Single edits to a nanobody against a bacterial peroxiredoxin

A peroxide-reducing cysteine, set in a helix among surface loops, marks the site studied here on the target, a bacterial thioredoxin-dependent peroxiredoxin. All structures and binding changes came from computational modelling, and none was measured. The binder was a 120-residue nanobody, numbered sequentially and not by an antibody scheme.

Target sequence: MKNPLLILAGVLGLSVAQAEPLKVGDPAPVVTAVDQNGNEVDLAKIYADGTTLVYFYPKADTPGCTAQACSLRDAYTELTDAGVTVIGVSMDSVGSQKAFAEKYKLPFILIADPDGKLADAFGVPHKLGFASRQAYLIRDGKIVWLDYKASTKQQAQDALAALKALGE

Starting nanobody: EVQLAESGGGLVEPGGSLRLSCAASGRSISTLSLGWGRQAPGKQRELVATIDKDGQTYYVDSVKGRFTISRDNAKNTVYLQMNSLKPEDTAVYYCNAIELTLEGELEYSWGQGTQVTVSS

The two are predicted to dock like this:
């Protein structure tokens, strides 16, 4: 029988935690996730139902993170008309994500990832509560575009340009 | 600019406790993320604990459950309560203020440090 620690180590290296960055064509990771309202987010269903933009940011309600979120908010109708579900992710608590969403009237999902489980699954570097700023477009459960150094003010434009290049 | 001054270091036996203080001046800490780092002899400085402006805390595994970071915005002070100290906790401990650039890079403002020595 295979060692349960190999399954856990495989889970750490293969199925639970990926130390390597994800690439275009890789399956989009699914972990247990809750949004800014404490509601469970079914990532597998969202990834399967259309195009998903998953973006990571270091800390809610900081200047760069606010600019990025407001870029997406201001383009939200165009994104949703293109069939895009927007999901923001940071290591902030549910309460902090809720306050961020309310303060800036953000109309999309903010996942609270305080343990870094979703960041780890995506291979997004993080340090003591600060995730790297990265963005991923997901279609049919697979990564179709990514940016390891995602924009702030230009995030929506970059995502829309990527959709156009993909022949949406 | 923020200036940071640590105090409370010293010699302590294994299993003992110390409380470090970091007095900030020049700027209110109320809008900052704050942290404590340490540098053991011959090693690189490492962050060990952070606290954001909303009071959420993060710890490296080696100190989790033993160290508690806290802040008192009214006194412009950040603390590190260190319990169950081990010889491997021996280091110069530095308070820091953490800011994000628009590009998302972390910038640190460090104090001068306070020595903590854990030895029998």

The first candidate changed L to V at position 102 in CDR3, where the leucine rested against target P63. Of the two, the variant and the starting design, neither was predicted to be the better binder. The shorter valine still reached P63, which probably explained the tie. The starting design remained the running best.

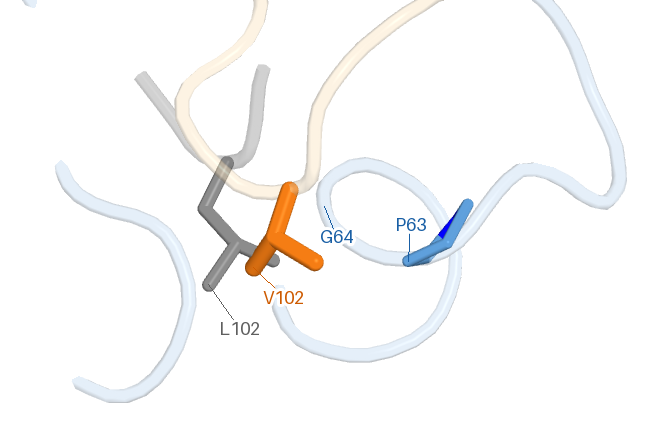
L to V at position 102 beside target P63 and G64, with the old side chain gray, the new one orange and target residues blue. Each close-up shows one of several predicted models, with close polar atoms joined by dashes; the text counts only contacts that most of the models share.

The next edit was D to N at position 52 in CDR2. The aspartate formed a salt bridge with target K59, although it also lay near the like-charged target D92. The predicted result was a large loss of affinity. No reliable pose emerged, so contacts could not be assessed, but asparagine keeps the size of aspartate without its charge, suggesting that the charge mattered.

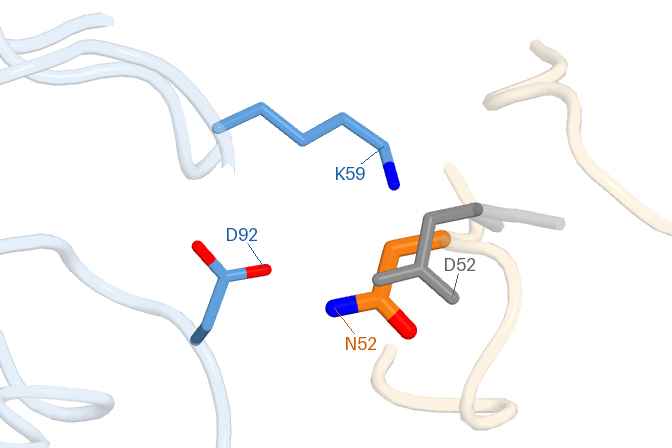
D to N at position 52, with target K59 and D92.

The same salt-bridging aspartate was then replaced by D to S at position 52. Modelled binding was weaker than that of the running best. Serine only grazed target K59. Both neutral replacements suggested that attraction to K59 outweighed repulsion from D92, though the contacts did not explain why asparagine fared worse. The aspartate stayed.

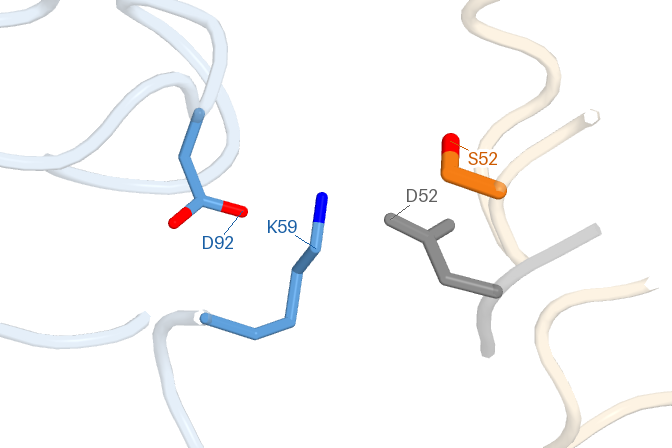
D to S at position 52, with target K59 and D92.

Y to I at position 108 replaced a CDR3 tyrosine that made marginal contact with target K127. With this edit, predicted binding appeared greatly enhanced. The isoleucine had no stable target contact, but binder framework residue V60 now lay against target L128. Removing the bulky ring may have let the nanobody settle differently, although the contacts hardly accounted for so large a gain. This candidate became the running best.

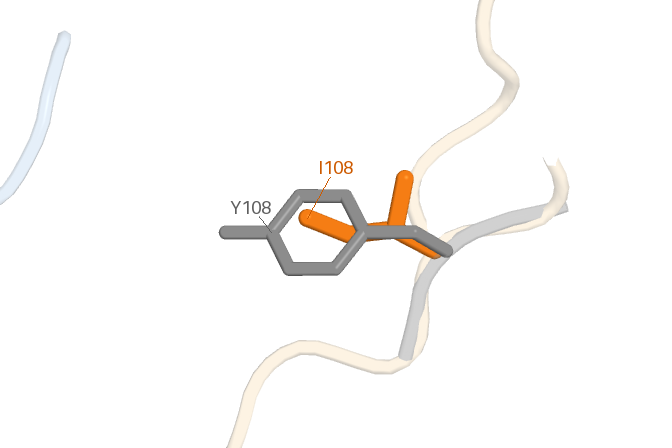
Y to I at position 108, with the old binder superposed on the new pose and no target residue near enough to draw.

L to V at position 102 was retested on this background, again replacing the leucine against target P63. The variant showed poorer predicted binding. Valine now only skimmed target P63, G64, R133 and T152. The shorter side chain apparently sufficed in one setting and fell short in the other, and leucine was retained.

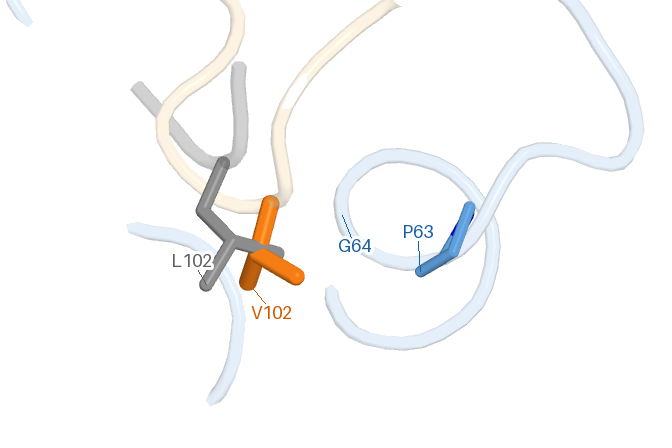
L to V at position 102 on the I108 background, with target P63 and G64.

L to D at position 100 replaced a CDR3 leucine nestled against target P58, T62 and F130. The resulting sequence was predicted to bind far more tightly. In a shifted pose, the aspartate lay against target P58, T62 and G64, formed a salt bridge with R133, and hydrogen-bonded to T62 and the backbone of C65, the catalytic cysteine. Its own backbone bonded to that of G64. Elsewhere, binder S33 met target F130, binder E99 met target P63, and binder Y58 gained a hydrogen bond to the target P114 backbone. The pocket's hydrogen-bond donors and positive charge probably suited a carboxylate much better than a hydrocarbon. This candidate became the running best.

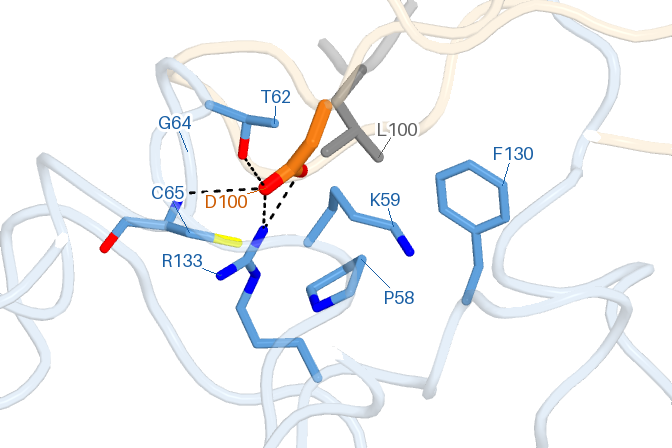
L to D at position 100, with target P58, K59, T62, G64, C65, F130 and R133.

I to Q at position 98 altered a CDR3 residue that packed against target F130. Of the two, the running best was predicted to be much the better binder. Glutamine still met F130, but binder Y58, V60 and D100 lost their contacts with target P114, L128 and P58, respectively. A flexible polar side chain probably gave the phenyl ring poorer support, loosening the wider interface.

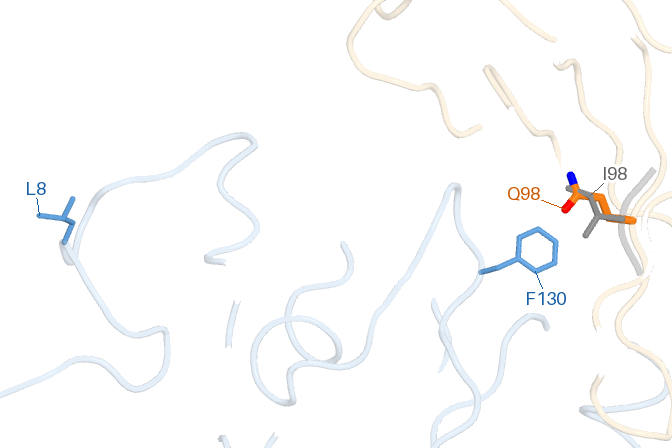
I to Q at position 98, with target L8 and F130.

S to R at position 109 changed a CDR3 serine with no lasting target contact. The model indicated no real difference in affinity. Arginine likewise found no partner, which presumably left its charge without effect, and the edit was not kept.

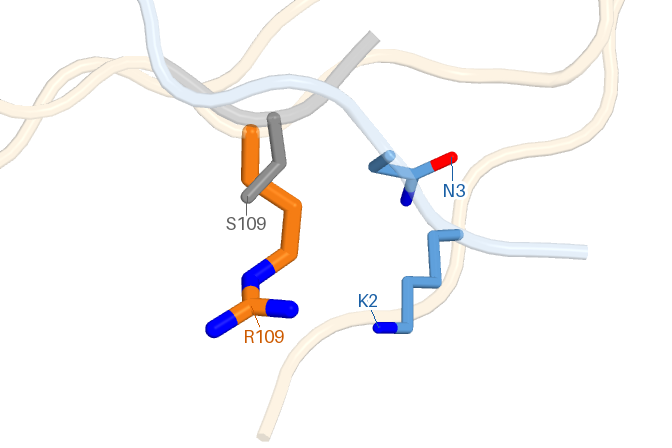
S to R at position 109, with target K2 and N3.

I to G at position 98 removed the side chain that lay against target F130. Computed binding was far weaker than that of the running best. Glycine scarcely reached F130, the pose moved, and binder Y58 lost its bond to target P114. Together with the glutamine result, this suggested a need for nonpolar bulk, and isoleucine stayed.

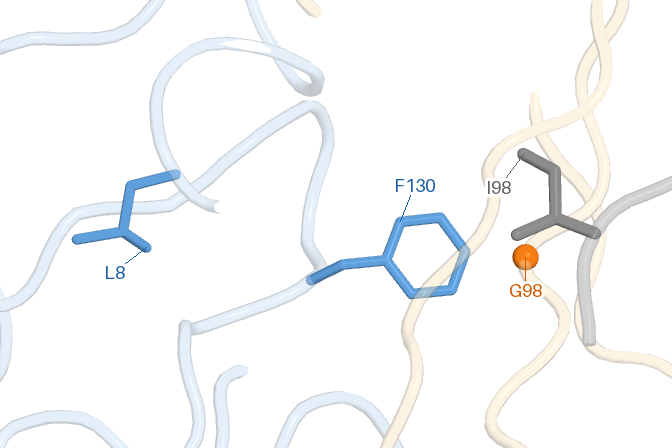
I to G at position 98, with target L8 and F130.

E to L at position 107 replaced a CDR3 glutamate that did not consistently engage the target. Predicted binding appeared unaffected. Leucine made no persistent contact either, so its hydrophobic surface probably had nothing to bury against. The running best was unchanged.

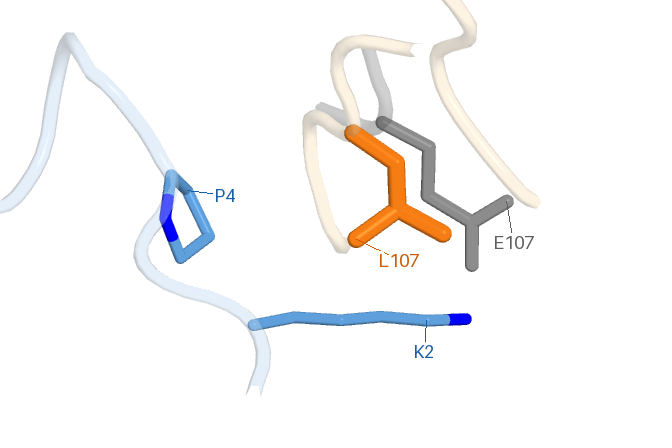
E to L at position 107, with target K2 and P4.

Y to L at position 58 replaced a CDR2 tyrosine that lay across target L128 and G129 and hydrogen-bonded to the backbones of target M91 and P114. The variant showed poorer binding in the model. Leucine kept only the L128 contact, and a new bond from binder Q56 to the target S93 backbone apparently did not compensate. The edit was set aside.

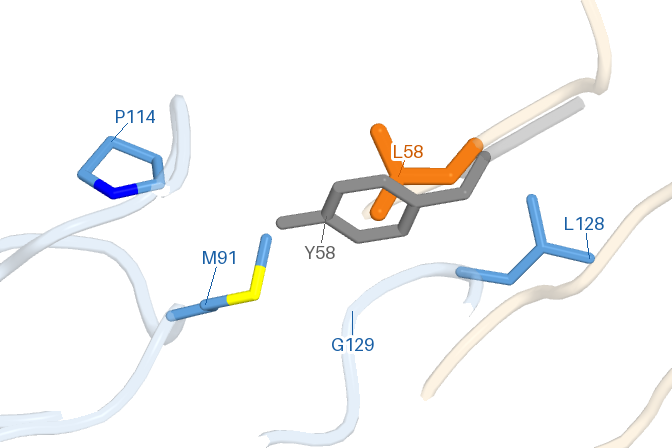
Y to L at position 58, with target M91, P114, L128 and G129.

Y to H at position 58 put a smaller ring in place of the same tyrosine, with its packing and backbone bonds. This sequence was predicted to bind about as tightly as the running best. Histidine lost both bonds but covered target L128 and G129, and binder Q56 again bonded to target S93. A flat ring over G129 therefore seemed more important than the hydroxyl. With no gain, tyrosine stayed.

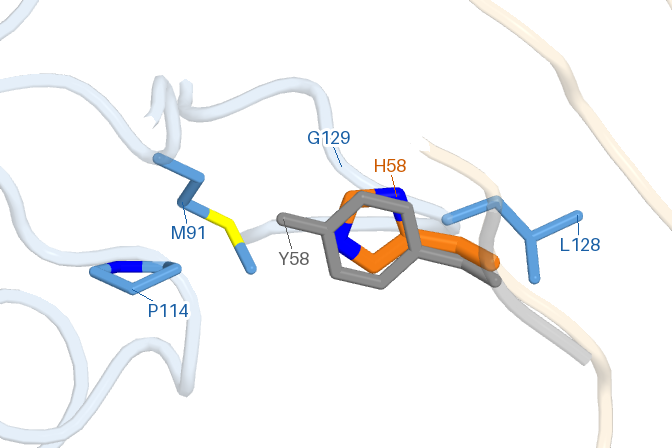
Y to H at position 58, with target M91, P114, L128 and G129.

Y to I at position 58 exchanged that ring over target L128 and G129 for a branched side chain. The running best was the better predicted binder by a wide margin and was retained. Isoleucine touched only L128, and binder V60 lost its own contact there. That extra loss, without the Q56 bond seen with leucine, may explain the steeper decline.

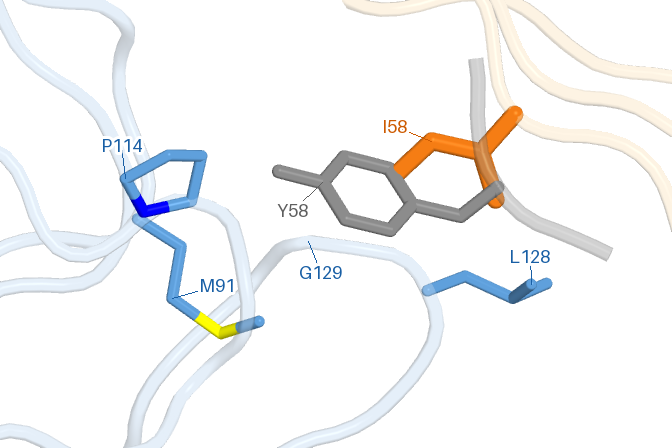
Y to I at position 58, with target M91, P114, L128 and G129.

T to S at position 101 altered a CDR3 residue whose backbone hydrogen-bonded to that of target G64. Affinity was predicted to be essentially unchanged. Serine preserved the bond, which presumably did not need the threonine methyl group. The edit was not carried forward.

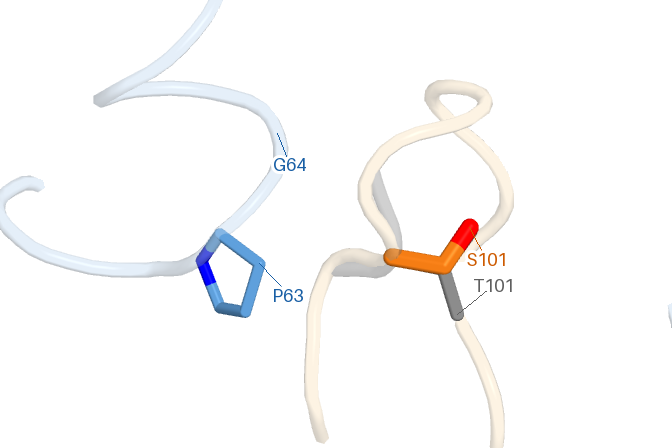
T to S at position 101, with target P63 and G64.

G to Y at position 104 replaced a CDR3 glycine that lightly brushed target R133 and T152. Modelled binding was much weaker than that of the running best. The tyrosine found no stable contact, the pose shifted, and binder L102 lost both its packing on target P63 and its backbone bond to target T152. The loop probably needed the small size or flexibility of glycine, which was retained.

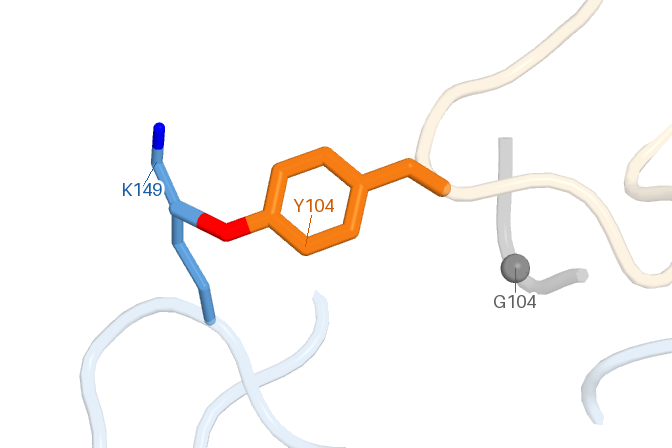
G to Y at position 104, with target K149 and the old binder superposed on the new pose.

The best design overall combined Y to I at position 108 with L to D at position 100. It was predicted to bind far better than the start, through a confidently modelled interface in which binder I108 now rested against target L8.

Final nanobody: EVQLAESGGGLVEPGGSLRLSCAASGRSISTLSLGWGRQAPGKQRELVATIDKDGQTYYVDSVKGRFTISRDNAKNTVYLQMNSLKPEDTAVYYCNAIEDTLEGELEISWGQGTQVTVSS

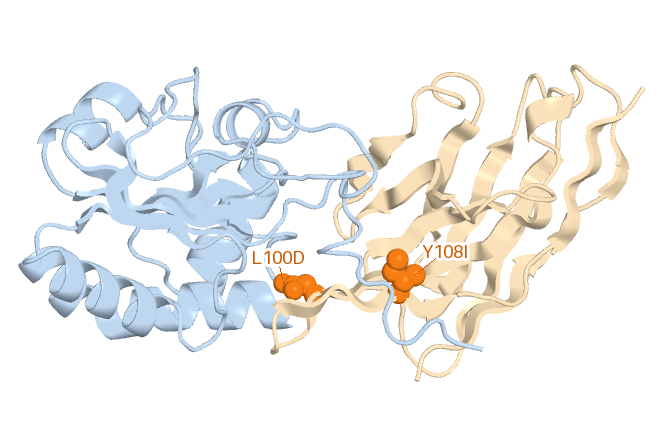
The final complex, with the target pale blue, the binder pale orange and the side chains differing from the start as orange spheres.

For this target, the predictions favored two binder aspartates, D100 in the pocket formed by target T62, G64, C65 and R133, and D52 paired with target K59. They also favored a nonpolar side chain at binder position 98 against target F130, and a ring, tyrosine or histidine, at position 58 over target L128 and G129, with binder L47, T50 and V60 also flanking L128. Leucine was the safer choice at position 102 against target P63, and isoleucine was preferred to tyrosine at 108. The edits at 101, 107 and 109 made little difference. The predictions argued against neutralizing position 52, making 98 polar or removing its side chain, placing an aliphatic residue at 58, and putting a bulky ring in place of G104.